# Interface mutations in a minibinder against a type 12 methyltransferase

## The starting design

The starting design is a 67-residue helical minibinder modeled against a type 12 methyltransferase from the Terrabacteria group. All structures and outcomes here are computed, not measured, so every effect on binding is a prediction.

Target sequence: MQHQDHVQLIHQGISAPGGTWADLGSGGGAFTLALANLLGSGAHIYSVDQDKRALQEQARAMRARFPAVAVEYIVADFTRLLNLPPLDGILLANSLHFVRHKGAVLDQLRSYLRPGGSLLLIEYNADHGNPWVPYPLSYPTWEKLAQQHGFGSTRLLATVPSRFLREMYAALSIMF

Starting binder: GRPRMEPGEFIALLKRVADEFEEQGGTELANPVQYFRRLSRQYAADPGSDRLYETLLAAVDYYKANR

Predicted structure:
Amino acid sequence: MQHQDHVQLIHQGISAPGGTWADLGSGGGAFTLALANLLGSGAHIYSVDQDKRALQEQARAMRARFPAVAVEYIVADFTRLLNLPPLDGILLANSLHFVRHKGAVLDQLRSYLRPGGSLLLIEYNADHGNPWVPYPLSYPTWEKLAQQHGFGSTRLLATVPSRFLREMYAALSIMF
Amino acid sequence: GRPRMEPGEFIALLKRVADEFEEQGGTELANPVQYFRRLSRQYAADPGSDRLYETLLAAVDYYKANR
Repeated sequence: MQHQDHVQLIHQGISAPGGTWADLGSGGGAFTLALANLLGSGAHIYSVDQDKRALQEQARAMRARFPAVAVEYIVADFTRLLNLPPLDGILLANSLHFVRHKGAVLDQLRSYLRPGGSLLLIEYNADHGNPWVPYPLSYPTWEKLAQQHGFGSTRLLATVPSRFLREMYAALSIMF
Repeated sequence: GRPRMEPGEFIALLKRVADEFEEQGGTELANPVQYFRRLSRQYAADPGSDRLYETLLAAVDYYKANR
């Protein structure tokens, strides 16, 4: 996918520019760049990943393309407690399928969000994984899980084919 | 059971699999390959780890069966 494809996948999940967001499991920053494009220069992004080399590569790309967007890079495991300010939104782009026990993580993510905060998920639309994508969850499974953990009004934003596992989807949920 | 590969041989195989999969998958599939490369580096730093070896071997076997 190209940058414009990443933007199109998530753009309906971002209703206002600016705000404070976290990108959890951001990797090399394909969706971090898309998030920065949509939020604009008033935004502050907390980009979290365990892979320091991936974050260094992302930082170079972000400085080159969106130098006016404030970004803090955190080398950490997002399944552990993070020191984050109150957030307007959280992006989980292709990162939740590495988490076997998702419920506890979702409860933790709620603690970072302001009331009415957004949770934006990009994930593979399947309930059976493989060694490369171990713990995916289909959109219907996600909708149920999200509701159980305080994320409602879940809606499907888009789908895109994937060579790894059928297709990916983007979904928006609102903390309640 | 299958004999365990020597660490140097396995590291070389892991690199080849990651490179091949990235070429076939393009940039839209980069996160699974980035995760695999991260695990491969962890194995290289701790080649005695049975968990890393078995996890990476399962991913290699899956790739070969589905390429």

Three binder helices converge on W132, which lies in a target loop. V17 and F21 reach it from helix 1, F36 from helix 2, and A59 and Y62 from helix 3. Binder F21, L29 and P32 rest against F164 in another target loop. Along helix 2, N31 hydrogen-bonds to the backbone of target A93, Y35 lies against target F98, R38 hydrogen-bonds to target Q50, and R41 forms a salt bridge with target D51.

Each step is built on and compared with the reference, the best design up to that point.

## The W132 patch and the loop after helix 1

Step 1, F36L in helix 2, ranks worse than the starting design. Leucine still contacts target W132, and binder T27 gains a hydrogen bond to target H6. The smaller aliphatic side chain probably matches the flat indole less well than a phenyl ring does. F36 is retained.

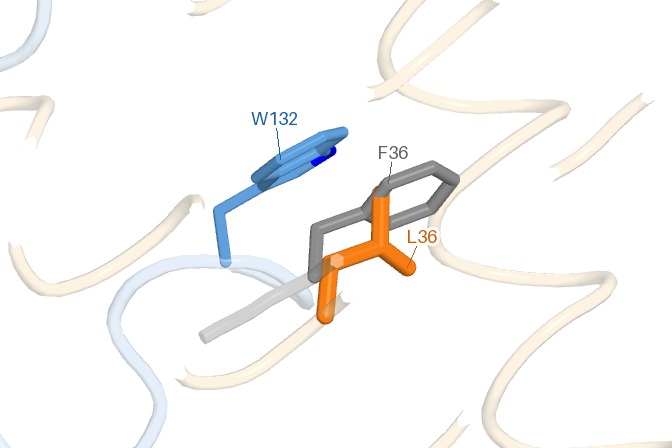
F36L beside target W132, with the old side chain in gray, the new one in orange and the target in blue. These views use one predicted model apiece and draw its polar contacts as dashes; the text follows the consensus of the predictions, so the two can differ.

Step 2 adds a loop mutation to the same substitution, and E28Q/F36L is predicted to be damaging. Q28 settles against target M1 and M168, which the glutamate only grazes, while L36 stays on W132. Binder Y62 gains contact with target F164 as P32 loses it, and R38 no longer hydrogen-bonds to target Q50. Since F36L ranks worse alone, the result shows only that E28Q does not rescue it.

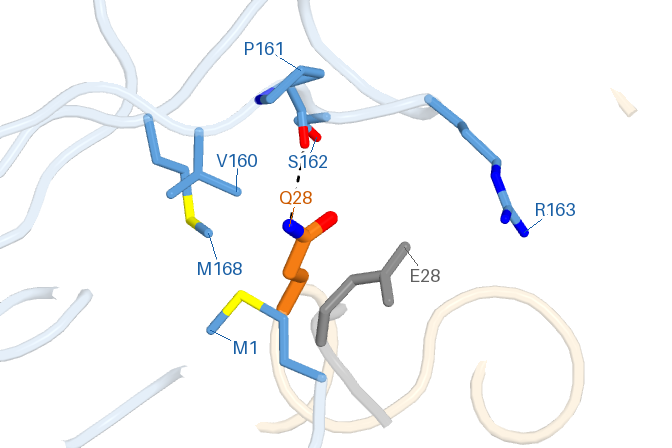
E28Q near target M1, M168 and the stretch from V160 to R163.

In step 3, the loop mutation T27Y leaves the ranking about the same. The threonine's hydrogen bond to the backbone of target M1 disappears, and the tyrosine merely brushes target Q2. Binder L29 trades target F164 for D5, H6 and V160, while binder R38 and Y62 lose their hydrogen bonds to target Q50 and N130. The new packing may offset these losses. The reference keeps T27.

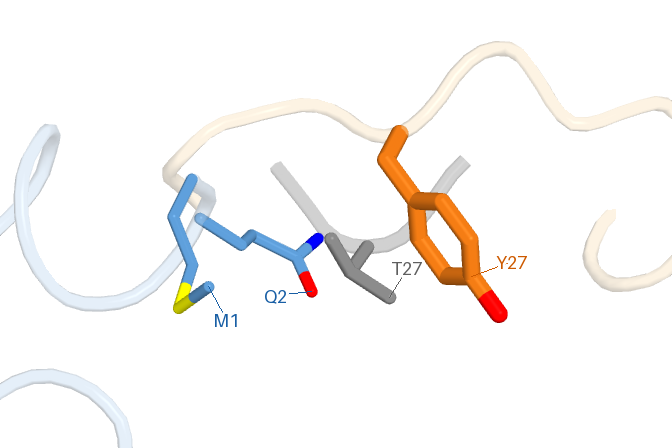
T27Y next to target M1 and Q2.

E28D, in step 4, is predicted to be tolerated. The shorter side chain keeps the negative charge and, like the glutamate, only skims the target around M1 and R163, so there seems to be little to lose. Binder P32 leaves target F164 and R38 loses its bond to target Q50, without evident cost. The mutation is not carried forward.

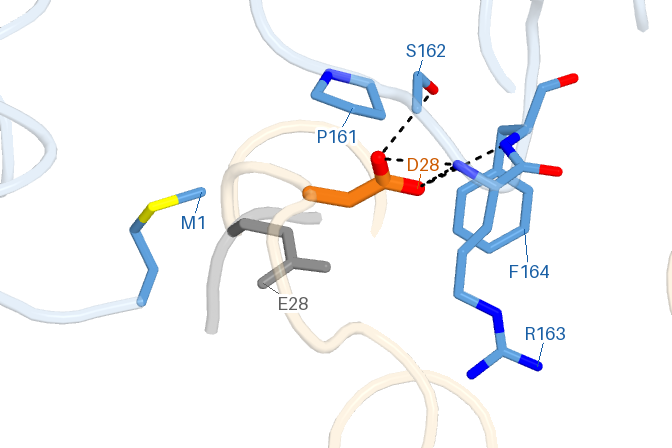
E28D with target M1 and the loop from P161 to F164.

## Helix 2 opposite F98 and Q50

With Y35L, in step 5, the design is predicted to bind more weakly. Leucine contacts target F98 as tyrosine does, but it is shorter and has no polar end, and it may cover the ring less fully. The hydrogen bond from binder R38 to target Q50 is also lost, an unlikely explanation because it disappears in neutral steps too.

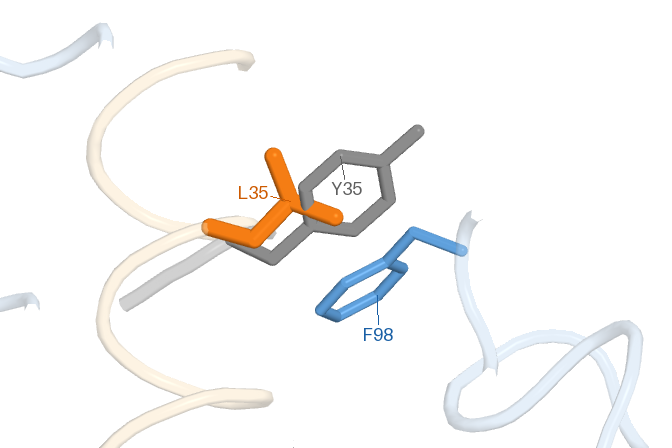
Y35L against target F98.

Step 6, R38N, ranks level with the reference. The arginine hydrogen-bonds to target Q50 and lies against D51, whereas the shorter asparagine makes no lasting contact. Hydrogen bonds appear between binder T27 and target H6 and between binder Q34 and target D49. Either these compensate or the arginine contributes little. The starting design remains the reference.

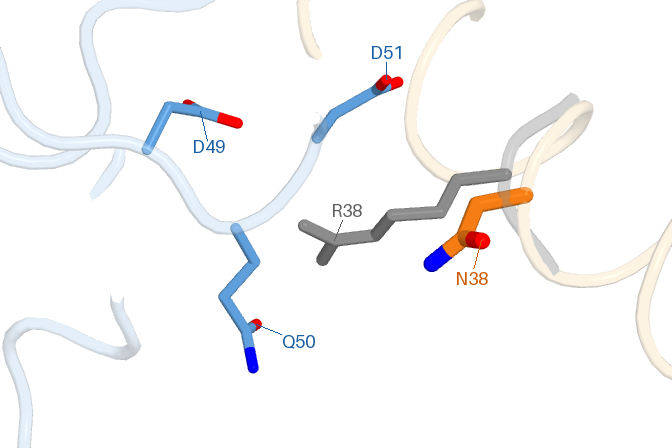
R38N opposite target D49, Q50 and D51.

Step 7 introduces Y35R, which ranks better and becomes the reference. Arginine keeps the contact with target F98, and its neighbors engage further: binder N31 also meets F98, Q34 hydrogen-bonds to target D49, and the E28 backbone bonds to target Y124. Binder P32 loses contact with target F164. Arginine's long chain and flat, charged tip are well suited to lying on an aromatic ring. The order of arginine, then tyrosine, then leucine suggests that reach and a polar end matter more here than hydrophobicity.

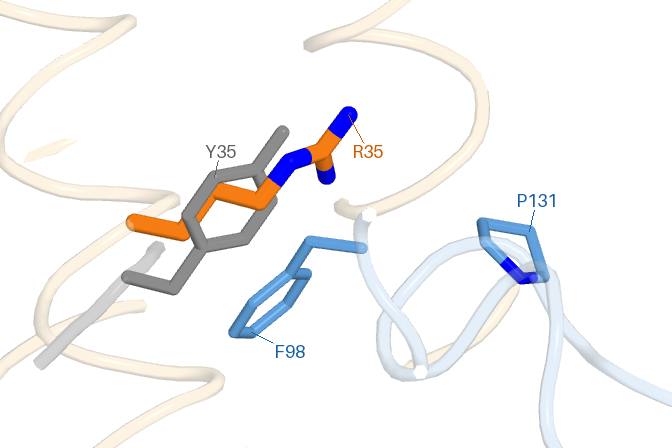
Y35R with target F98 and P131.

## Helix 1, the loop and the polar contacts of helix 2

In step 8, F21V in helix 1 is predicted to be advantageous, and it joins Y35R in the reference. The phenylalanine touches target W132 and F164, while valine touches only W132. Binder R38 also stops resting on target Q50. These losses do not explain the gain, although a smaller residue may let the binder settle more comfortably around the target's aromatic rings.

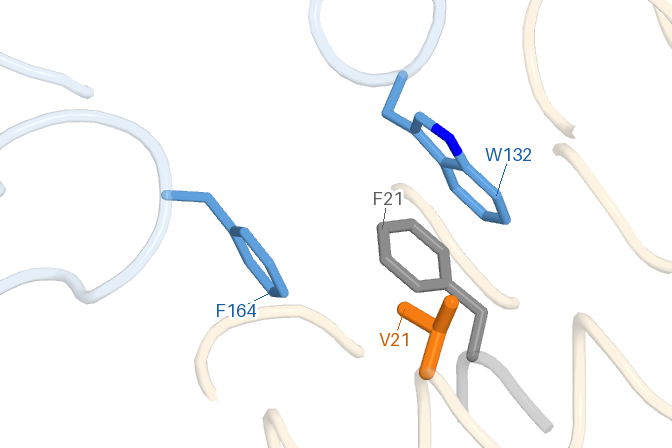
F21V beside target W132 and F164.

The loop pair E28D/L29K ranks worse in step 9 and is set aside. In this reference, binder E28 is well engaged with target Y124, S162, R163 and M168. D28 loses the bond to the R163 backbone but still meets the others and adds target F164. K29 makes only glancing contact with F164, against which the leucine sits firmly. Binder P32 regains F164, while T27 loses its bond to target H6 and Q34 its contact with target D51. Replacing a hydrophobic contact with a charged side chain is a plausible cause, but L29K is not tested alone, and E28D was neutral in a different setting.

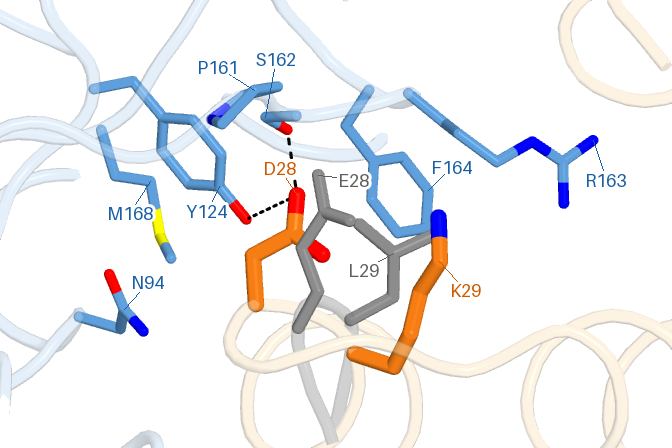
E28D/L29K among target residues including Y124, S162, R163, F164 and M168.

Step 10, N31H in helix 2, makes no appreciable difference to the ranking. Histidine preserves the asparagine's hydrogen bonds to the backbone of target A93 and N94, and adds packing with target S26 and F98. The shared bonds may be what counts, with the ring adding little. N31 stays.

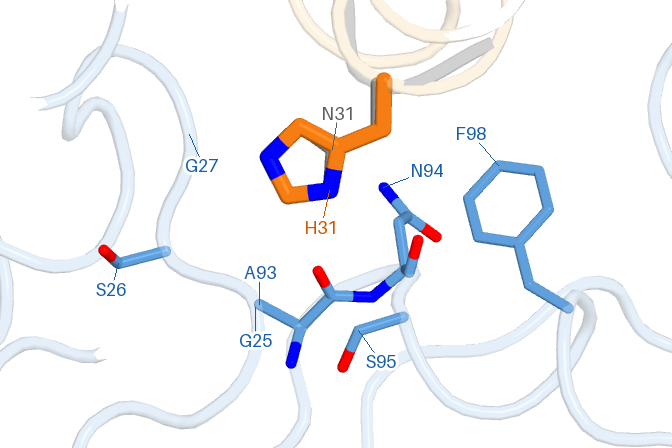
N31H surrounded by target residues including S26, A93, N94 and F98.

N31T/R41E, in step 11, is predicted to weaken binding. T31 keeps the bond to the backbone of target N94 and touches F98, but loses the bond to A93. The charge reversal at binder position 41 removes the salt bridge with target D51, and the glutamate hardly reaches target R53, a potential partner. Binder Q24 gains a hydrogen bond to target R163. Either mutation could account for the decline, and neither is kept.

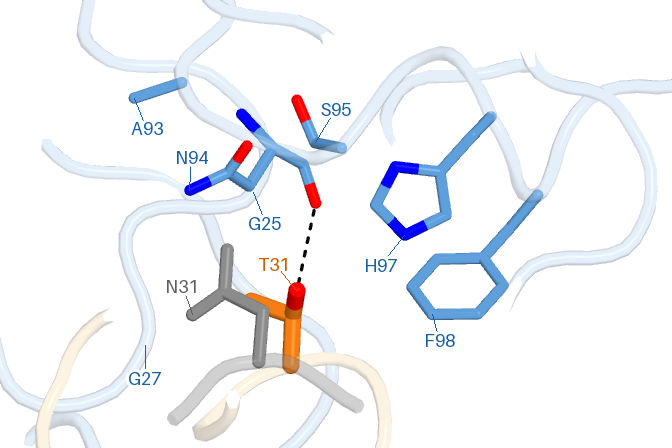
N31T near target residues including A93, N94 and F98.

Step 12 pairs helix 1 with the loop in E20Q/T27S, which is predicted to be tolerated. Binder position 20 has no persistent target contact with either side chain. Serine retains the hydroxyl of T27 and the hydrogen bonds to target H6 and the M1 backbone, giving up only the packing against H6. The conservative chemistry probably explains the even result, and the reference is unchanged.

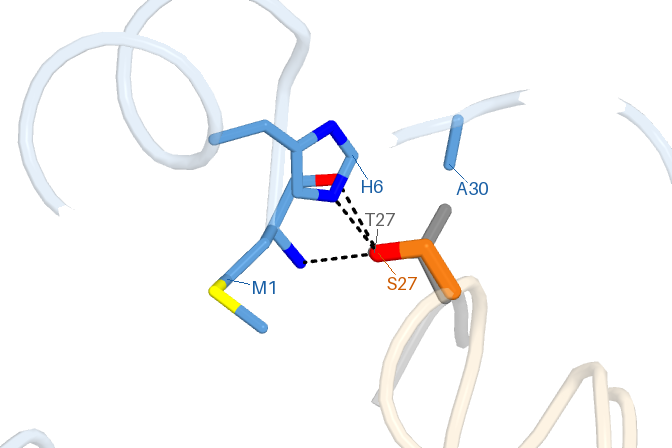
T27S with target M1, H6 and A30.

## Around W132 and F164

In step 13, A59W in helix 3 ranks far worse. The backbone hydrogen bond to target W132 survives, and the new indole contacts target P131 as well as W132. Binder A58 loses its contact with P131, while P32 gains target F98 and Y62 gains target F164. Alanine probably lets helix 3 approach this loop closely, leaving too little room for a bulky ring to fit without strain. A59 is retained.

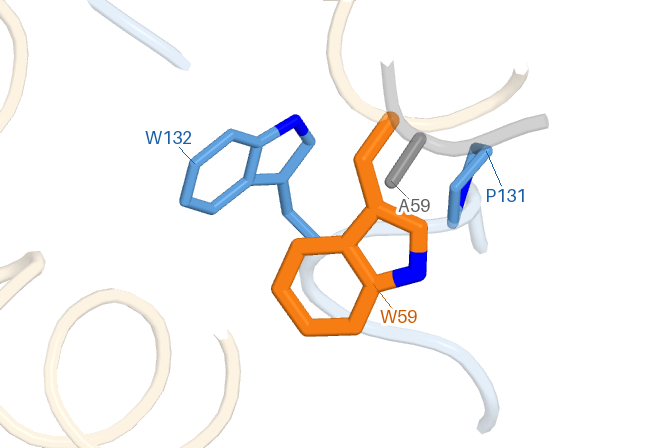
A59W against target P131 and W132.

The step 14 variant, L29M/Y63H, is predicted to bind more tightly, and both mutations enter the reference. In the loop, M29 contacts target W132 as well as F164, where leucine reaches only F164. In helix 3, H63 largely gives up the tyrosine's contact with W132. Binder E28 gains packing with target Y124 but loses its bond to the R163 backbone, and binder P32 gains target F98. A flexible methionine bridging W132 and F164 is a reasonable explanation, but the effects of the two mutations cannot be separated.

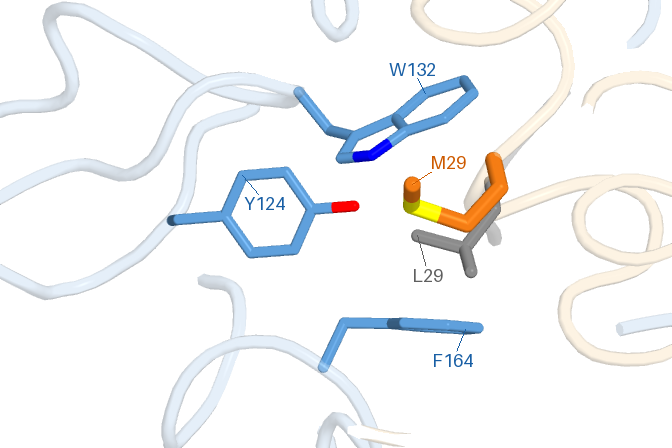
L29M among target Y124, W132 and F164.

G25Y, at the end of binder helix 1, ranks better in step 15 and is carried forward. Glycine has no side chain and scarcely meets target F164. Tyrosine lies against both R163 and F164 of the target, with no contact changes elsewhere. The gain therefore probably comes from covering more of this loop, and replacing glycine may also steady the helix.

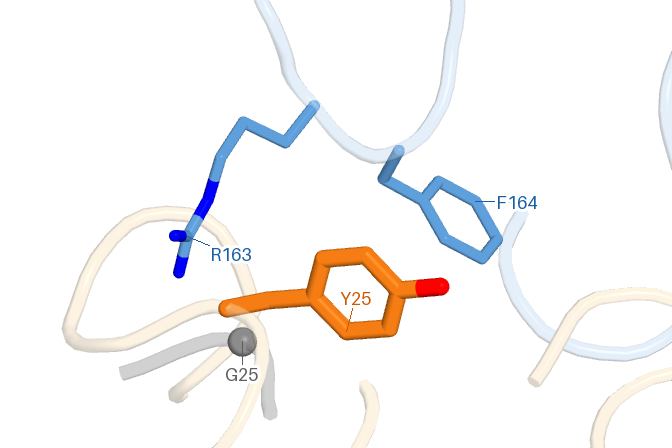
G25Y beside target R163 and F164.

## The start of helix 2 and the end of helix 1

Step 16, P32S/T55R, is predicted to be neutral. Binder P32 contacts target F98 and W132, whereas serine leaves F98, stays against W132 and hydrogen-bonds to its backbone. Position 55 in helix 3 makes no sustained contact before or after. Binder T27 gains contact with target A30 and the E28 backbone bonds to target N94, while binder Q34 and R41 lose packing with target A54 and R53. The exchanges appear to balance, and the reference stands.

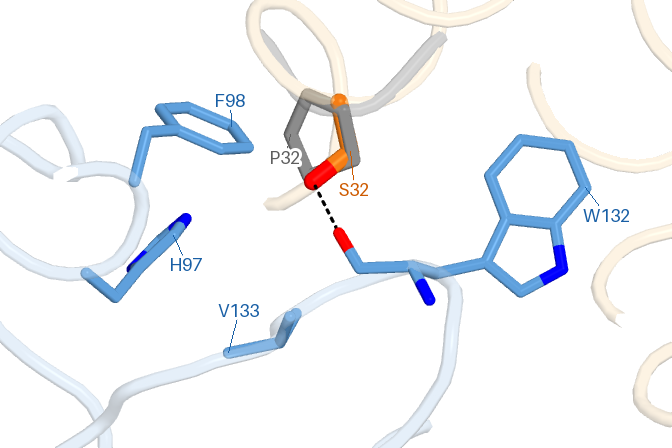
P32S with target H97, F98, W132 and V133.

In step 17, Y25V is predicted to be damaging. Valine only grazes target R163 and F164, both of which the tyrosine covers. Binder T27 loses its hold on target H6, and E28 exchanges a hydrogen bond to target Y124 for one to the R163 backbone. New packing of binder N31 on target N94 and of R38 on target D51 does not compensate. Glycine and valine both rank below tyrosine, which suggests that this position needs a large side chain to reach the target loop. Y25 stays.

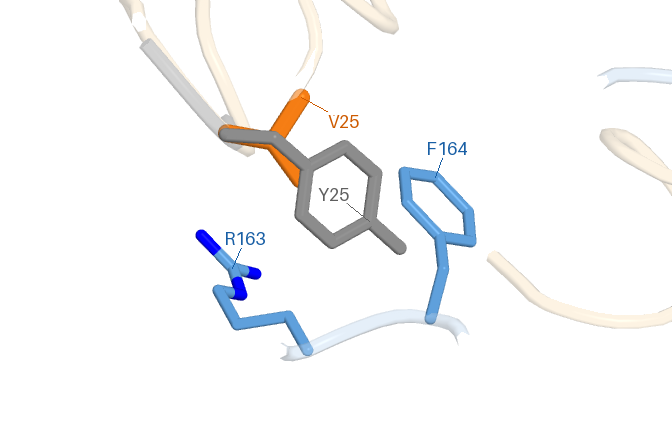
Y25V next to target R163 and F164.

Q34S in helix 2 ranks about the same as the reference in step 18. The glutamine hydrogen-bonds to target D49 and rests against D51 and A54. Serine instead hydrogen-bonds to D51, and binder R38 forms a bond to target Q50. This polar edge seems to accept alternative arrangements, and Q34 is kept.

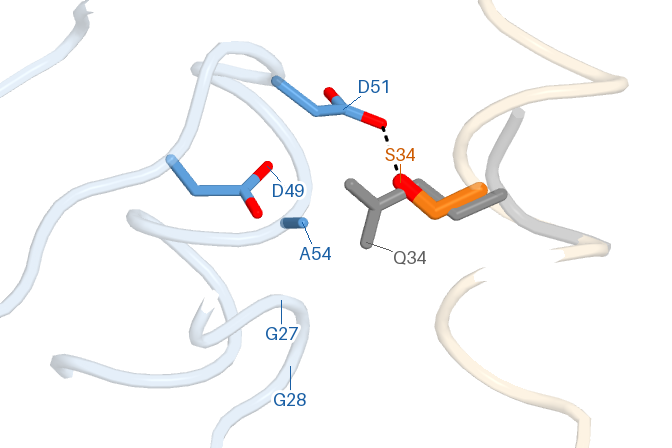
Q34S near target G27, G28, D49, D51 and A54.

## The complete interface

The best design is the reference established in step 15, carrying F21V/G25Y/L29M/Y35R/Y63H. It ranks far better than the starting design, and its interface is predicted with confidence.

Final binder: GRPRMEPGEFIALLKRVADEVEEQYGTEMANPVQRFRRLSRQYAADPGSDRLYETLLAAVDYHKANR

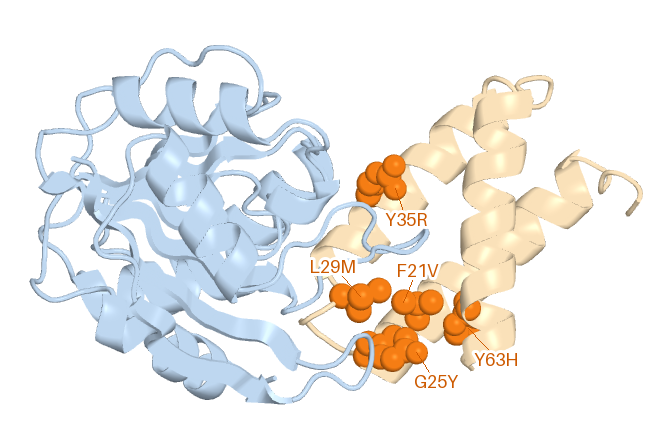
The final complex, with the target in pale blue, the binder in pale orange and the side chains that differ from the start as orange spheres.

The predictions favor a binder that surrounds target W132 and F164 with largely hydrophobic side chains, each sized to its position. Binder V17, V21, M29, P32, F36, A59 and Y62 gather around W132, while Y25, M29 and Y62 cover F164. Aromatic rings are favored at binder positions 25 and 36, and smaller residues at 21 and 59. Methionine at 29 is favored in combination with histidine at 63.

Along helix 2, the predictions favor arginine at 35 against target F98. The best design also has asparagine at 31 to hydrogen-bond to the target backbone, a role histidine fills about equally well, and arginine at 41 to pair with target D51. Binder positions 27, 28, 34 and 38 accept individual substitutions in the settings tested, so their polar contacts appear more negotiable.

The predictions argue most strongly against bulk at binder position 59. They also disfavor leucine at 35 or 36 and a small side chain at 25. Lysine at 29, threonine at 31 and glutamate at 41 are best avoided as well, although the evidence against them comes only from paired mutations.